The target is a bacterial 8-oxo-dGTP diphosphatase.

Target sequence: MKQIQVAAGIIEENNKVLICQRHQAGEMPLKWEFPGGKIEPKETGPECLQRELWEELSIQASVGRLVSHTRHVYERHGSVAIEVHLFFYQIENYIGEMENNVFEQIRWVSRRELIRYDFLEADLDVVGMLFNGHI

Starting nanobody, numbered sequentially along the chain: DVQLQESGGGSVQAGGSLTLSCTASGLVDNIGYTGWYRQAPGKERELIATIYRRGKTFYKDSVQGRFIITRDNTGDNTKSTVTLQMNRLKPEDTAVYYCNTYQKREKRGTWGQGTRVTVSS

Computed backbone of the complex, before any changes:
């Protein structure tokens, strides 16, 4: 089983959380997620997240504490299953004007609204924790 | 759609214990987190314990250390039972207790009908 590690950022400003919609092309099209990406072999999770947020959103982020670690297995018919380890970090602040460089769309939504979006299954516990005020 | 059956309520003396159960039937893979709420007379309903799909739990301070939420993750793909073990009960724990289960595809919670717990001095 192939394993990959992903870092994702929770960016909250003015009581709203940034959420991002995956592009129509590729796997799990149009599902919602938190911004981030695959951790490369020579990176820490925070370093990965700083790089990804710059690339995806044009911001220089200060990465804070790890708030959740989840494991999710993606099965592909007739193919090797992929185990994803997601590391969710709180973003303390950022510099720059946020731009959408890669997503179908990005939105700022209140914690109460989060559960109404069609998130990746791997993100659902974090969504619930934000909704319920547990992180 | 998920249907919830709550059980286990009743009357008990202060210091005693009760176990509440919430059984969800339907497509178990559609179930996200499950929370227990309670509503005391004249008060607003409050969330007191939550168990997330991957097992992490959270408790309100007033019940931390006395209440234990667990879920049976074995066997049956058609039913999931979440229990709330309530220990060292106090008169202020007297309330109607409701379970609420988040349904992923519907993007909303489903409420149980409530079960009464009375704790006597």
């Amino acid at each position: 089983m192939k394993q990959i590690q992903v870092a994702a950022g929770i960016i909250e400003e003015n009581n709203k959380v940034l959420i991002c919609q995956r592009h129509q092309a590729g796997e799990m099209p149009l599902k919602w997620e938190f911004p981030g990406g695959k951790i490369e072999p020579k990176e820490t999770g925070p370093e990965c997240l700083q790089r990804e947020l710059w690339e995806e959103l044009s911001i220089q982020a200060s990465v804070g504490r790890l708030v959740s670690h989840t494991r999710h297995v993606y099965e592909r018919h007739g193919s090797v299953a992929i185990e994803v380890h997601l590391f969710f970090y709180q973003i303390e602040n950022y510099i720059g004007e946020m731009e959408n460089n890669v997503f179908e769309q990005i939105r700022w939504v209140s914690r109460r609204e989060l559960i109404r979006y069609d998130f990746l299954e791997a993100d659902l516990d974090v969504v619930g924790m934000l909704f319920n005020g547990h992180i | 759609d998920v249907q919830l059956q709550e059980s286990g309520g009743g009357s008990v003396q202060a210091g005693g214990s009760l176990t509440l159960s919430c059984t969800a039937s339907g497509l178990v893979d559609n179930i996200g987190y499950t929370g227990w709420y309670r509503q005391a007379p004249g008060k607003e309903r409050e969330l007191i314990a939550t168990i997330y799909r991957r097992g992490k739990t959270f408790y309100k301070d007033s019940v931390q250390g006395r209440f234990i939420i667990t879920r049976d993750n074995t066997g049956d793909n058609t039913k999931s039972t979440v229990t709330l073990q309530m220990n060292r009960l106090k008169p202020e724990d007297t309330a109607v207790y409701y379970c609420n289960t988040y349904q992923k595809r519907e993007k909303r919670g489903t409420w149980g009908q409530g079960t009464r717990v009375t704790v006597s001095s």

The structures here are modeled rather than measured, so read every effect on binding as a prediction.

Design 1 makes the mutation F58Y in the starting nanobody, the initial template. Phe58, in CDR2, rests against the target's Met129 and His134. In which direction does binding move?

Prediction: Sharply downward. The model cannot place this variant reliably on the target. Tyrosine adds only a hydroxyl, and the contacts do not explain so large an effect.

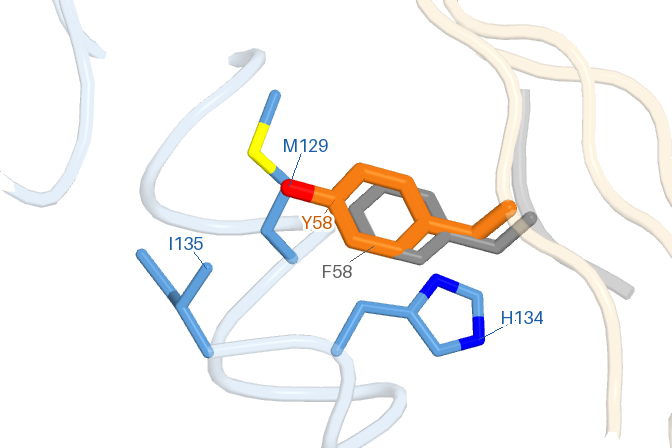
F58Y near the target's Met129, His134 and Ile135, with the old side chain gray, the new one orange and target residues blue. Throughout, dashed lines are the polar contacts of just the one model drawn; some don't hold up in repeat predictions, and the text doesn't count them.

Design 2 combines T50E and Y52G in CDR2. Thr50 touches the target's His134. Tyr52 lies against the target's Asp125, Gly128, Met129 and His134, and hydrogen-bonds to Asn132, His134 and the Gly128 backbone. Is this an improvement?

Prediction: No, a large regression, with no dependable binding pose. Removing a well-connected ring and adding a charge nearby could each be costly, but their effects cannot be separated.

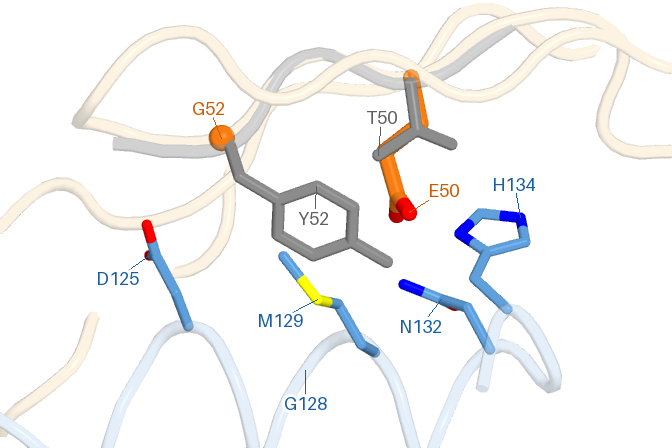
T50E and Y52G overlaid on the template's pose, near the target's Asp125, Gly128, Met129, Asn132 and His134.

Design 3 carries Y33V. Tyr33, in CDR1, leans on Gly128 and Asn132 in a target helix. What is the expected effect?

Prediction: Expected to diminish binding greatly. No convincing complex emerges. Glycine leaves an open patch on a helix that a flat ring can cover, and valine is probably too short to do so.

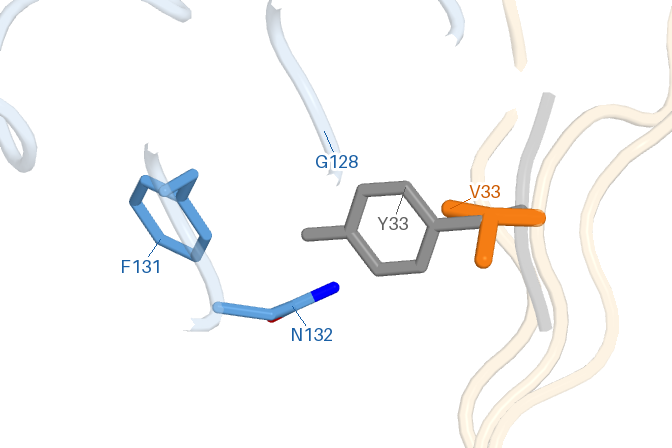
Y33V beside the target's Gly128, Phe131 and Asn132.

Design 4 introduces K107R in CDR3, where Lys107 lies along the target's Arg116, Tyr117 and Asp118. Which way does binding shift?

Prediction: Upward. Arg107 keeps those contacts and adds a hydrogen bond to the backbone of the target's Arg116. Its broad guanidinium group, rich in hydrogen-bond donors, may suit this stretch better than lysine's amine. This design becomes the template.

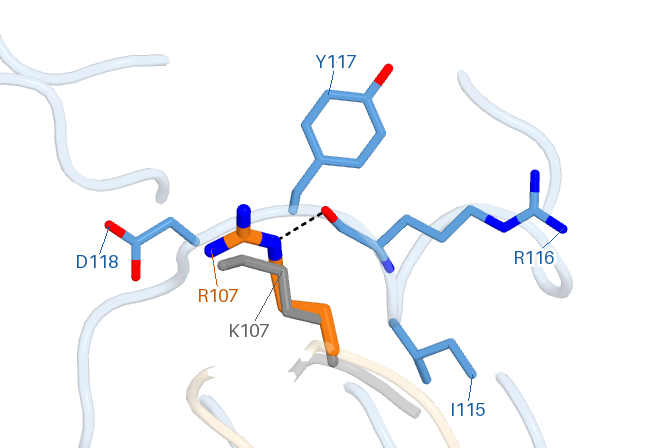
K107R alongside the target's Ile115, Arg116, Tyr117 and Asp118.

Design 5 makes R107G, replacing the arginine that contacts the target's Arg116, Tyr117 and Asp118. Does it improve on the template?

Prediction: No, binding regresses severely. Gly107 only grazes the target's Ile115 and Arg116, and the binder's Arg54 loses contact with the target's Thr70. A long side chain seems necessary to reach this surface, and glycine may also loosen CDR3.

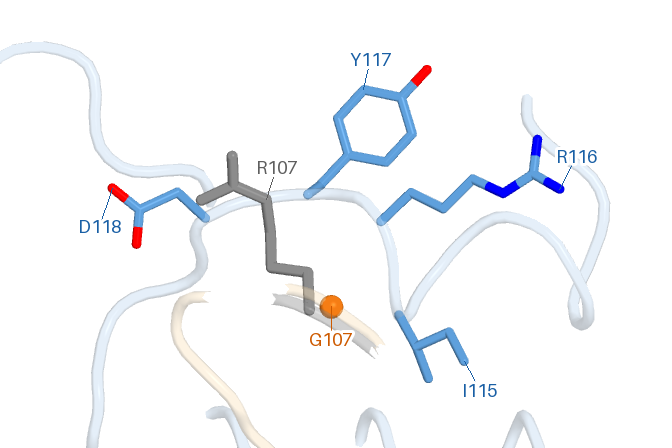
R107G with the target's Ile115, Arg116, Tyr117 and Asp118.

Design 6 carries Y52E. Tyr52 covers the target's helix from Asp125 to Met129 and hydrogen-bonds to Gly128, Asn132 and His134. What effect should be expected?

Prediction: Much weaker binding, with no reliable placement on the target. Glutamate probably cannot replace the ring's combination of packing and hydrogen bonding, and it brings a negative charge near the target's Asp125. The template stands.

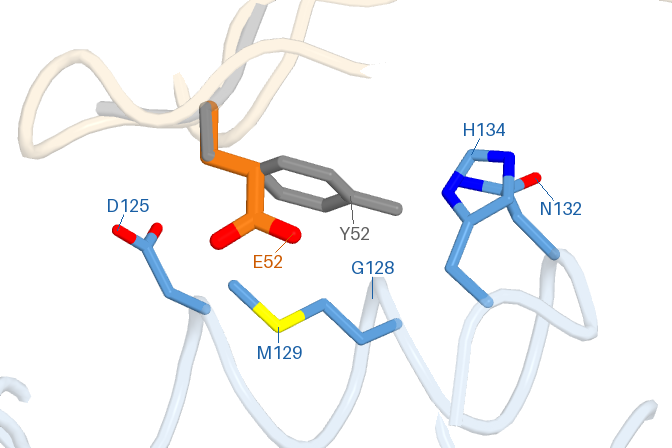
Y52E overlaid on the template's pose, near the target's Asp125, Gly128, Met129, Asn132 and His134.

Design 7 makes Y33F, removing the hydroxyl from the CDR1 ring that meets the target's Gly128 and Asn132. Does binding go up, go down or hold?

Prediction: It goes up. Phe33 stays on Gly128 and exchanges Asn132 for the target's Phe131. The patch appears to favor a large, mostly nonpolar ring, which would also account for the result with valine. Y33F joins K107R in the template.

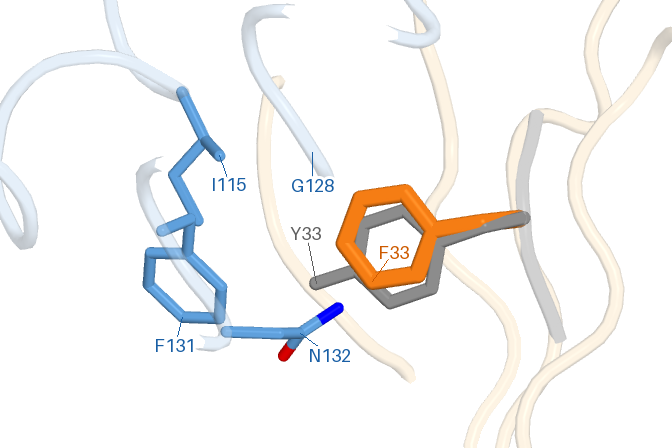
Y33F among the target's Ile115, Gly128, Phe131 and Asn132.

Design 8 pairs Y52R with R54T in CDR2. Tyr52 spans the target's Asp125, Gly128, Met129 and His134. Arg54 hydrogen-bonds to the target's His72 and the Arg71 backbone, while its own backbone bonds to Asp125. Is the pair an improvement?

Prediction: No, a major regression, and the pose is uncertain. Flexible arginine may be a poor substitute for the tyrosine ring, though the loss cannot be assigned to either mutation alone.

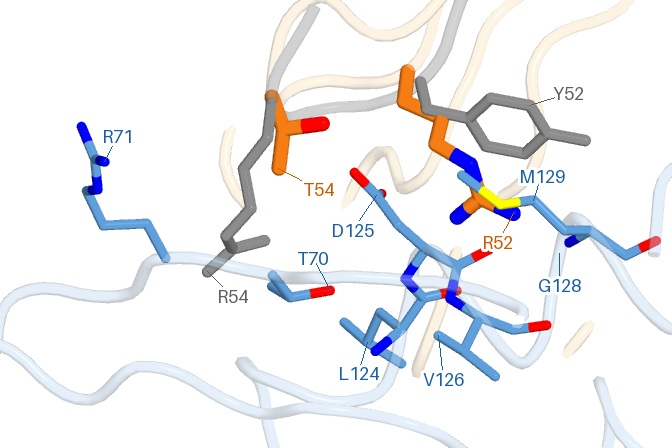
Y52R and R54T overlaid on the template's pose, near the target's Thr70, Arg71, Asp125, Gly128 and Met129.

Design 9 combines Y52F and Y102K. Tyr52 packs against the target's helix and hydrogen-bonds to Gly128, Asn132 and His134. Tyr102, in CDR3, touches the target's Ile115 and hydrogen-bonds to its backbone. What is the expected result?

Prediction: Greatly diminished binding, without a trustworthy pose. Phe52 lacks the hydroxyl for side-chain hydrogen bonds, and Lys102 puts a charge where a ring met a hydrophobic residue. Either or both could be responsible.

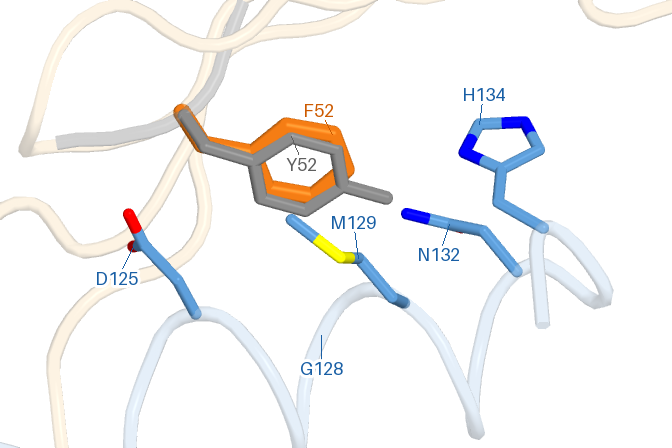
Y52F overlaid on the template's pose, near the target's Asp125, Gly128, Met129, Asn132 and His134.

Design 10 carries Y52H and R107I. Tyr52 sits over the target's Gly128 and Met129, bonding to Asn132 and His134. In this template Arg107 rests on the target's Arg116 and Tyr117. In which direction does binding change?

Prediction: Steeply downward. The model finds no convincing arrangement. Histidine is shorter than tyrosine and isoleucine is shorter than arginine, so lost reach at either site is plausible. The template is unchanged.

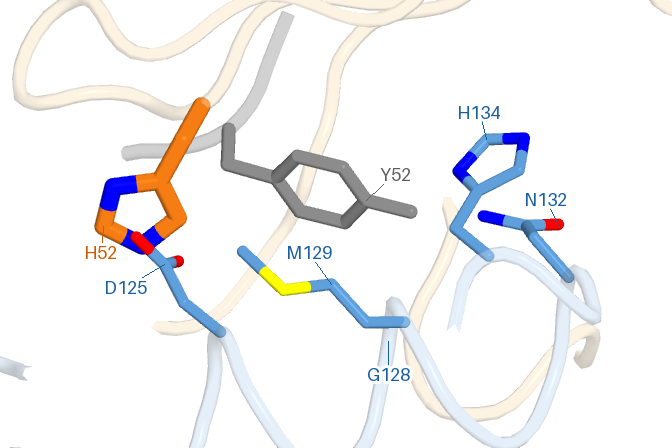
Y52H overlaid on the template's pose, near the target's Asp125, Gly128, Met129, Asn132 and His134.

Design 11 makes T50S, at the CDR2 threonine that touches His134 in a target loop. Does this represent an improvement?

Prediction: No, a large regression. Ser50 makes only glancing contact with the target's Asn132 and His134. Serine retains the hydroxyl, so threonine's methyl group probably matters, by filling space against His134 or steadying the binder locally.

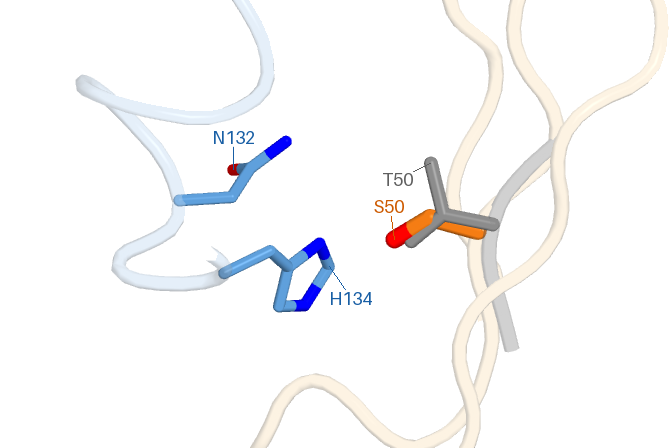
T50S next to the target's Asn132 and His134.

Design 12 introduces F33W. Phe33 lies against the target's Gly128 and Phe131. What should this do to binding?

Prediction: Expected to enhance it. Trp33 keeps Gly128 and leaves Phe131, reaching the target's Ile115 and Leu124 instead. The wider indole ring probably covers more of this hydrophobic surface. The template now carries Trp33 and Arg107.

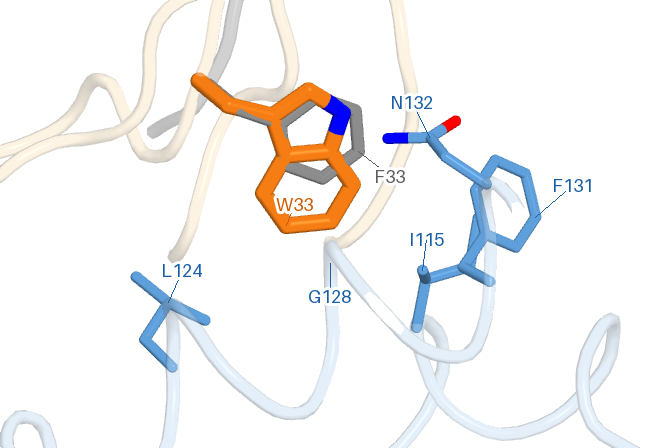
F33W among the target's Ile115, Leu124, Gly128, Phe131 and Asn132.

Design 13 carries Y102F. Tyr102 contacts the target's Ile115 and hydrogen-bonds to its backbone. Which way, if any, does binding move?

Prediction: No appreciable change. Phe102 loses the hydrogen bond but stays against Ile115, which the binder's Arg107 now touches too. The hydroxyl seems dispensable, or the new contact offsets its loss. The template keeps Tyr102.

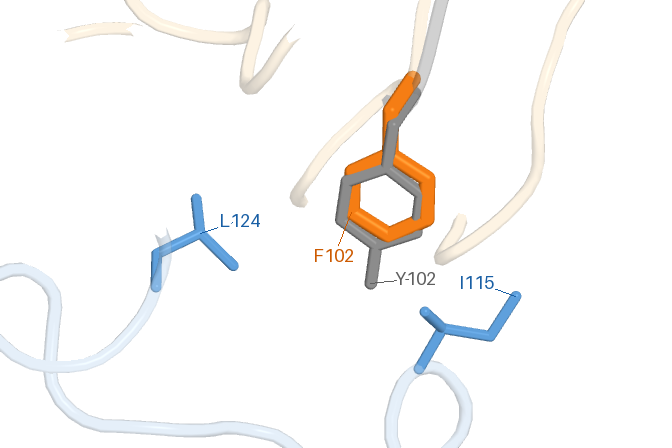
Y102F beside the target's Ile115 and Leu124.

Design 14 combines T50S and K104R. Thr50 touches the target's His134. Lys104, in CDR3, lies against the target's Glu121 and Leu124 and forms a salt bridge with Glu121. Is this better than the template?

Prediction: No, far worse. Ser50 hydrogen-bonds to His134, while Arg104 keeps both neighbors but loses the salt bridge. The binder's Arg54 also leaves the target's Thr70. T50S alone was costly in an earlier template, so the share due to K104R is unclear.

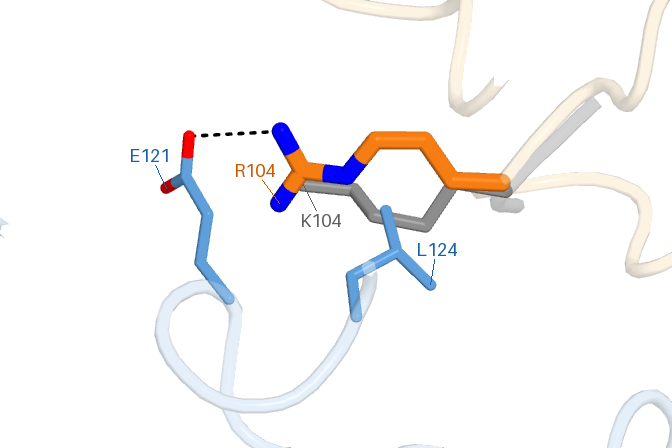
K104R near the target's Glu121 and Leu124.

Design 15 makes R53G and R54S in CDR2. Arg53 forms a salt bridge with the target's Glu121, and Arg54 touches the target's Thr70 and hydrogen-bonds to His72. Both bond to the target's Asp125 through their backbones. What is the expected effect?

Prediction: Enhanced binding. The arginine side-chain contacts disappear, but both backbone bonds survive and Ser54 adds a side-chain hydrogen bond to Asp125. The binder's Lys56 gains hydrogen bonds to Ser68 and the His69 backbone on a target strand, while Trp33 loses contact with the target's Leu124. Smaller residues may let CDR2 settle more closely, although neither mutation is tested alone. Both enter the template.

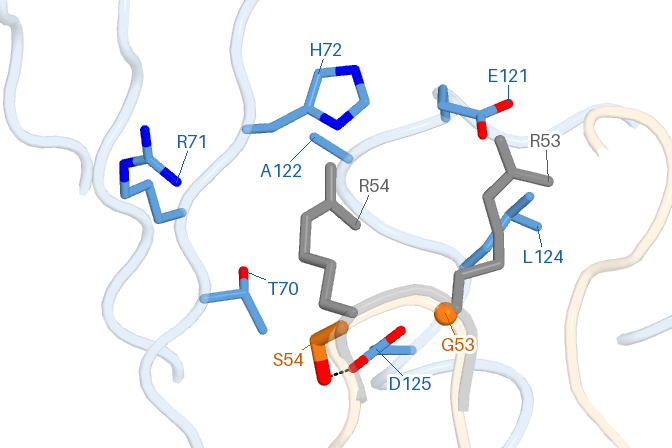
R53G and R54S near the target's Thr70, His72, Glu121 and Asp125.

Design 16 makes F58Y in the current template, where Phe58 still rests on the target's Met129 and His134. In which direction does binding move?

Prediction: Essentially neither. Tyr58 keeps the same contacts, and its hydroxyl gains no hydrogen bond to the target. The mutation was very costly in the starting nanobody, so tolerance seems to depend on the rest of the interface. The template retains Phe58.

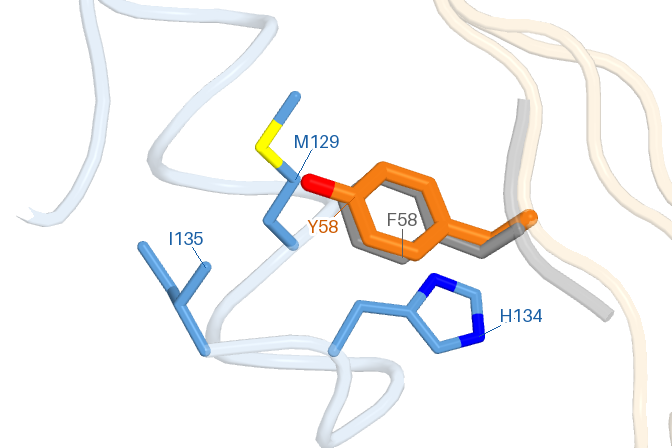
F58Y with the target's Met129, His134 and Ile135.

Design 17 carries Q103N in CDR3, where Gln103 has no persistent contact with the target. Is it an improvement?

Prediction: No, binding is about the same. Asn103 does not engage the target either, so shortening the amide side chain probably leaves the interface undisturbed. The template keeps Gln103.

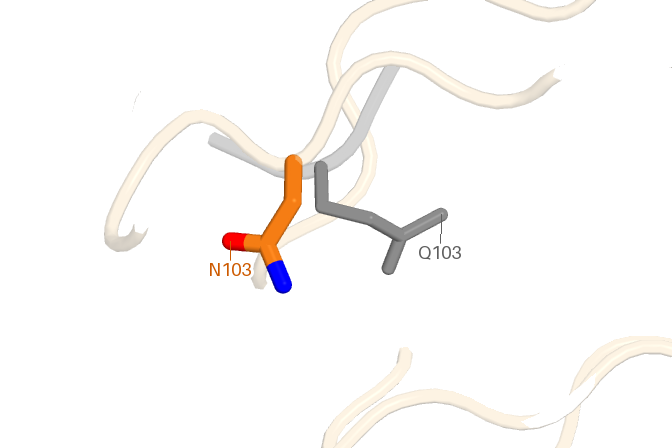
Q103N, with no target residue close enough to be drawn.

The best overall is design 15, which differs from the start by Y33W, R53G, R54S and K107R. It is predicted to bind far better than the starting nanobody, with a confidently modeled interface.

Final sequence: DVQLQESGGGSVQAGGSLTLSCTASGLVDNIGWTGWYRQAPGKERELIATIYGSGKTFYKDSVQGRFIITRDNTGDNTKSTVTLQMNRLKPEDTAVYYCNTYQKRERRGTWGQGTRVTVSS

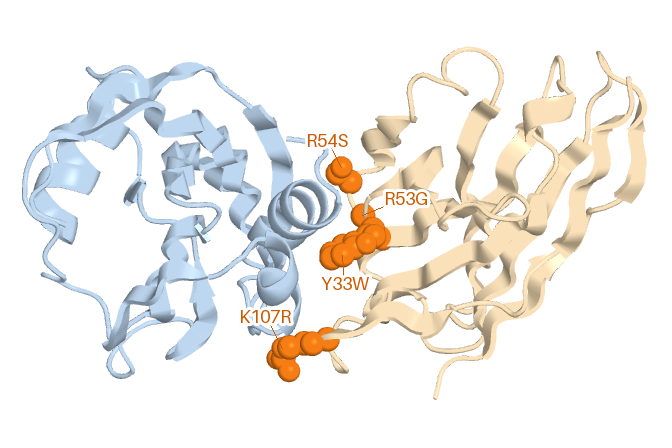
The whole final complex, with the target pale blue, the binder pale orange and side chains that differ from the start shown as orange spheres.

The predictions favor a binder that covers the target's helical surface from Glu121 to Asn132 with aromatic rings. Binder position 33 wants a large ring over the target's Gly128, with tryptophan the best of those tried. Tyr52 combines packing with hydrogen bonds to the target's Gly128, Asn132 and His134. Every design replacing it is predicted to do far worse, though only Y52E isolates the position. Beside it, Thr50 and Phe58 meet the target's His134, and framework Leu47 touches the target's Asn132.

At binder positions 53 and 54, the models prefer the small glycine and serine pair, hydrogen-bonded to the target's Asp125, with Lys56 reaching the target's Ser68 and His69. In CDR3, they favor arginine at 107 along the target's Arg116 to Asp118, accept tyrosine or phenylalanine at 102 against Ile115, and retain Lys104 paired with Glu121. They argue against shrinking binder position 33 to valine, 50 to serine or 107 to glycine, and against giving up Tyr52.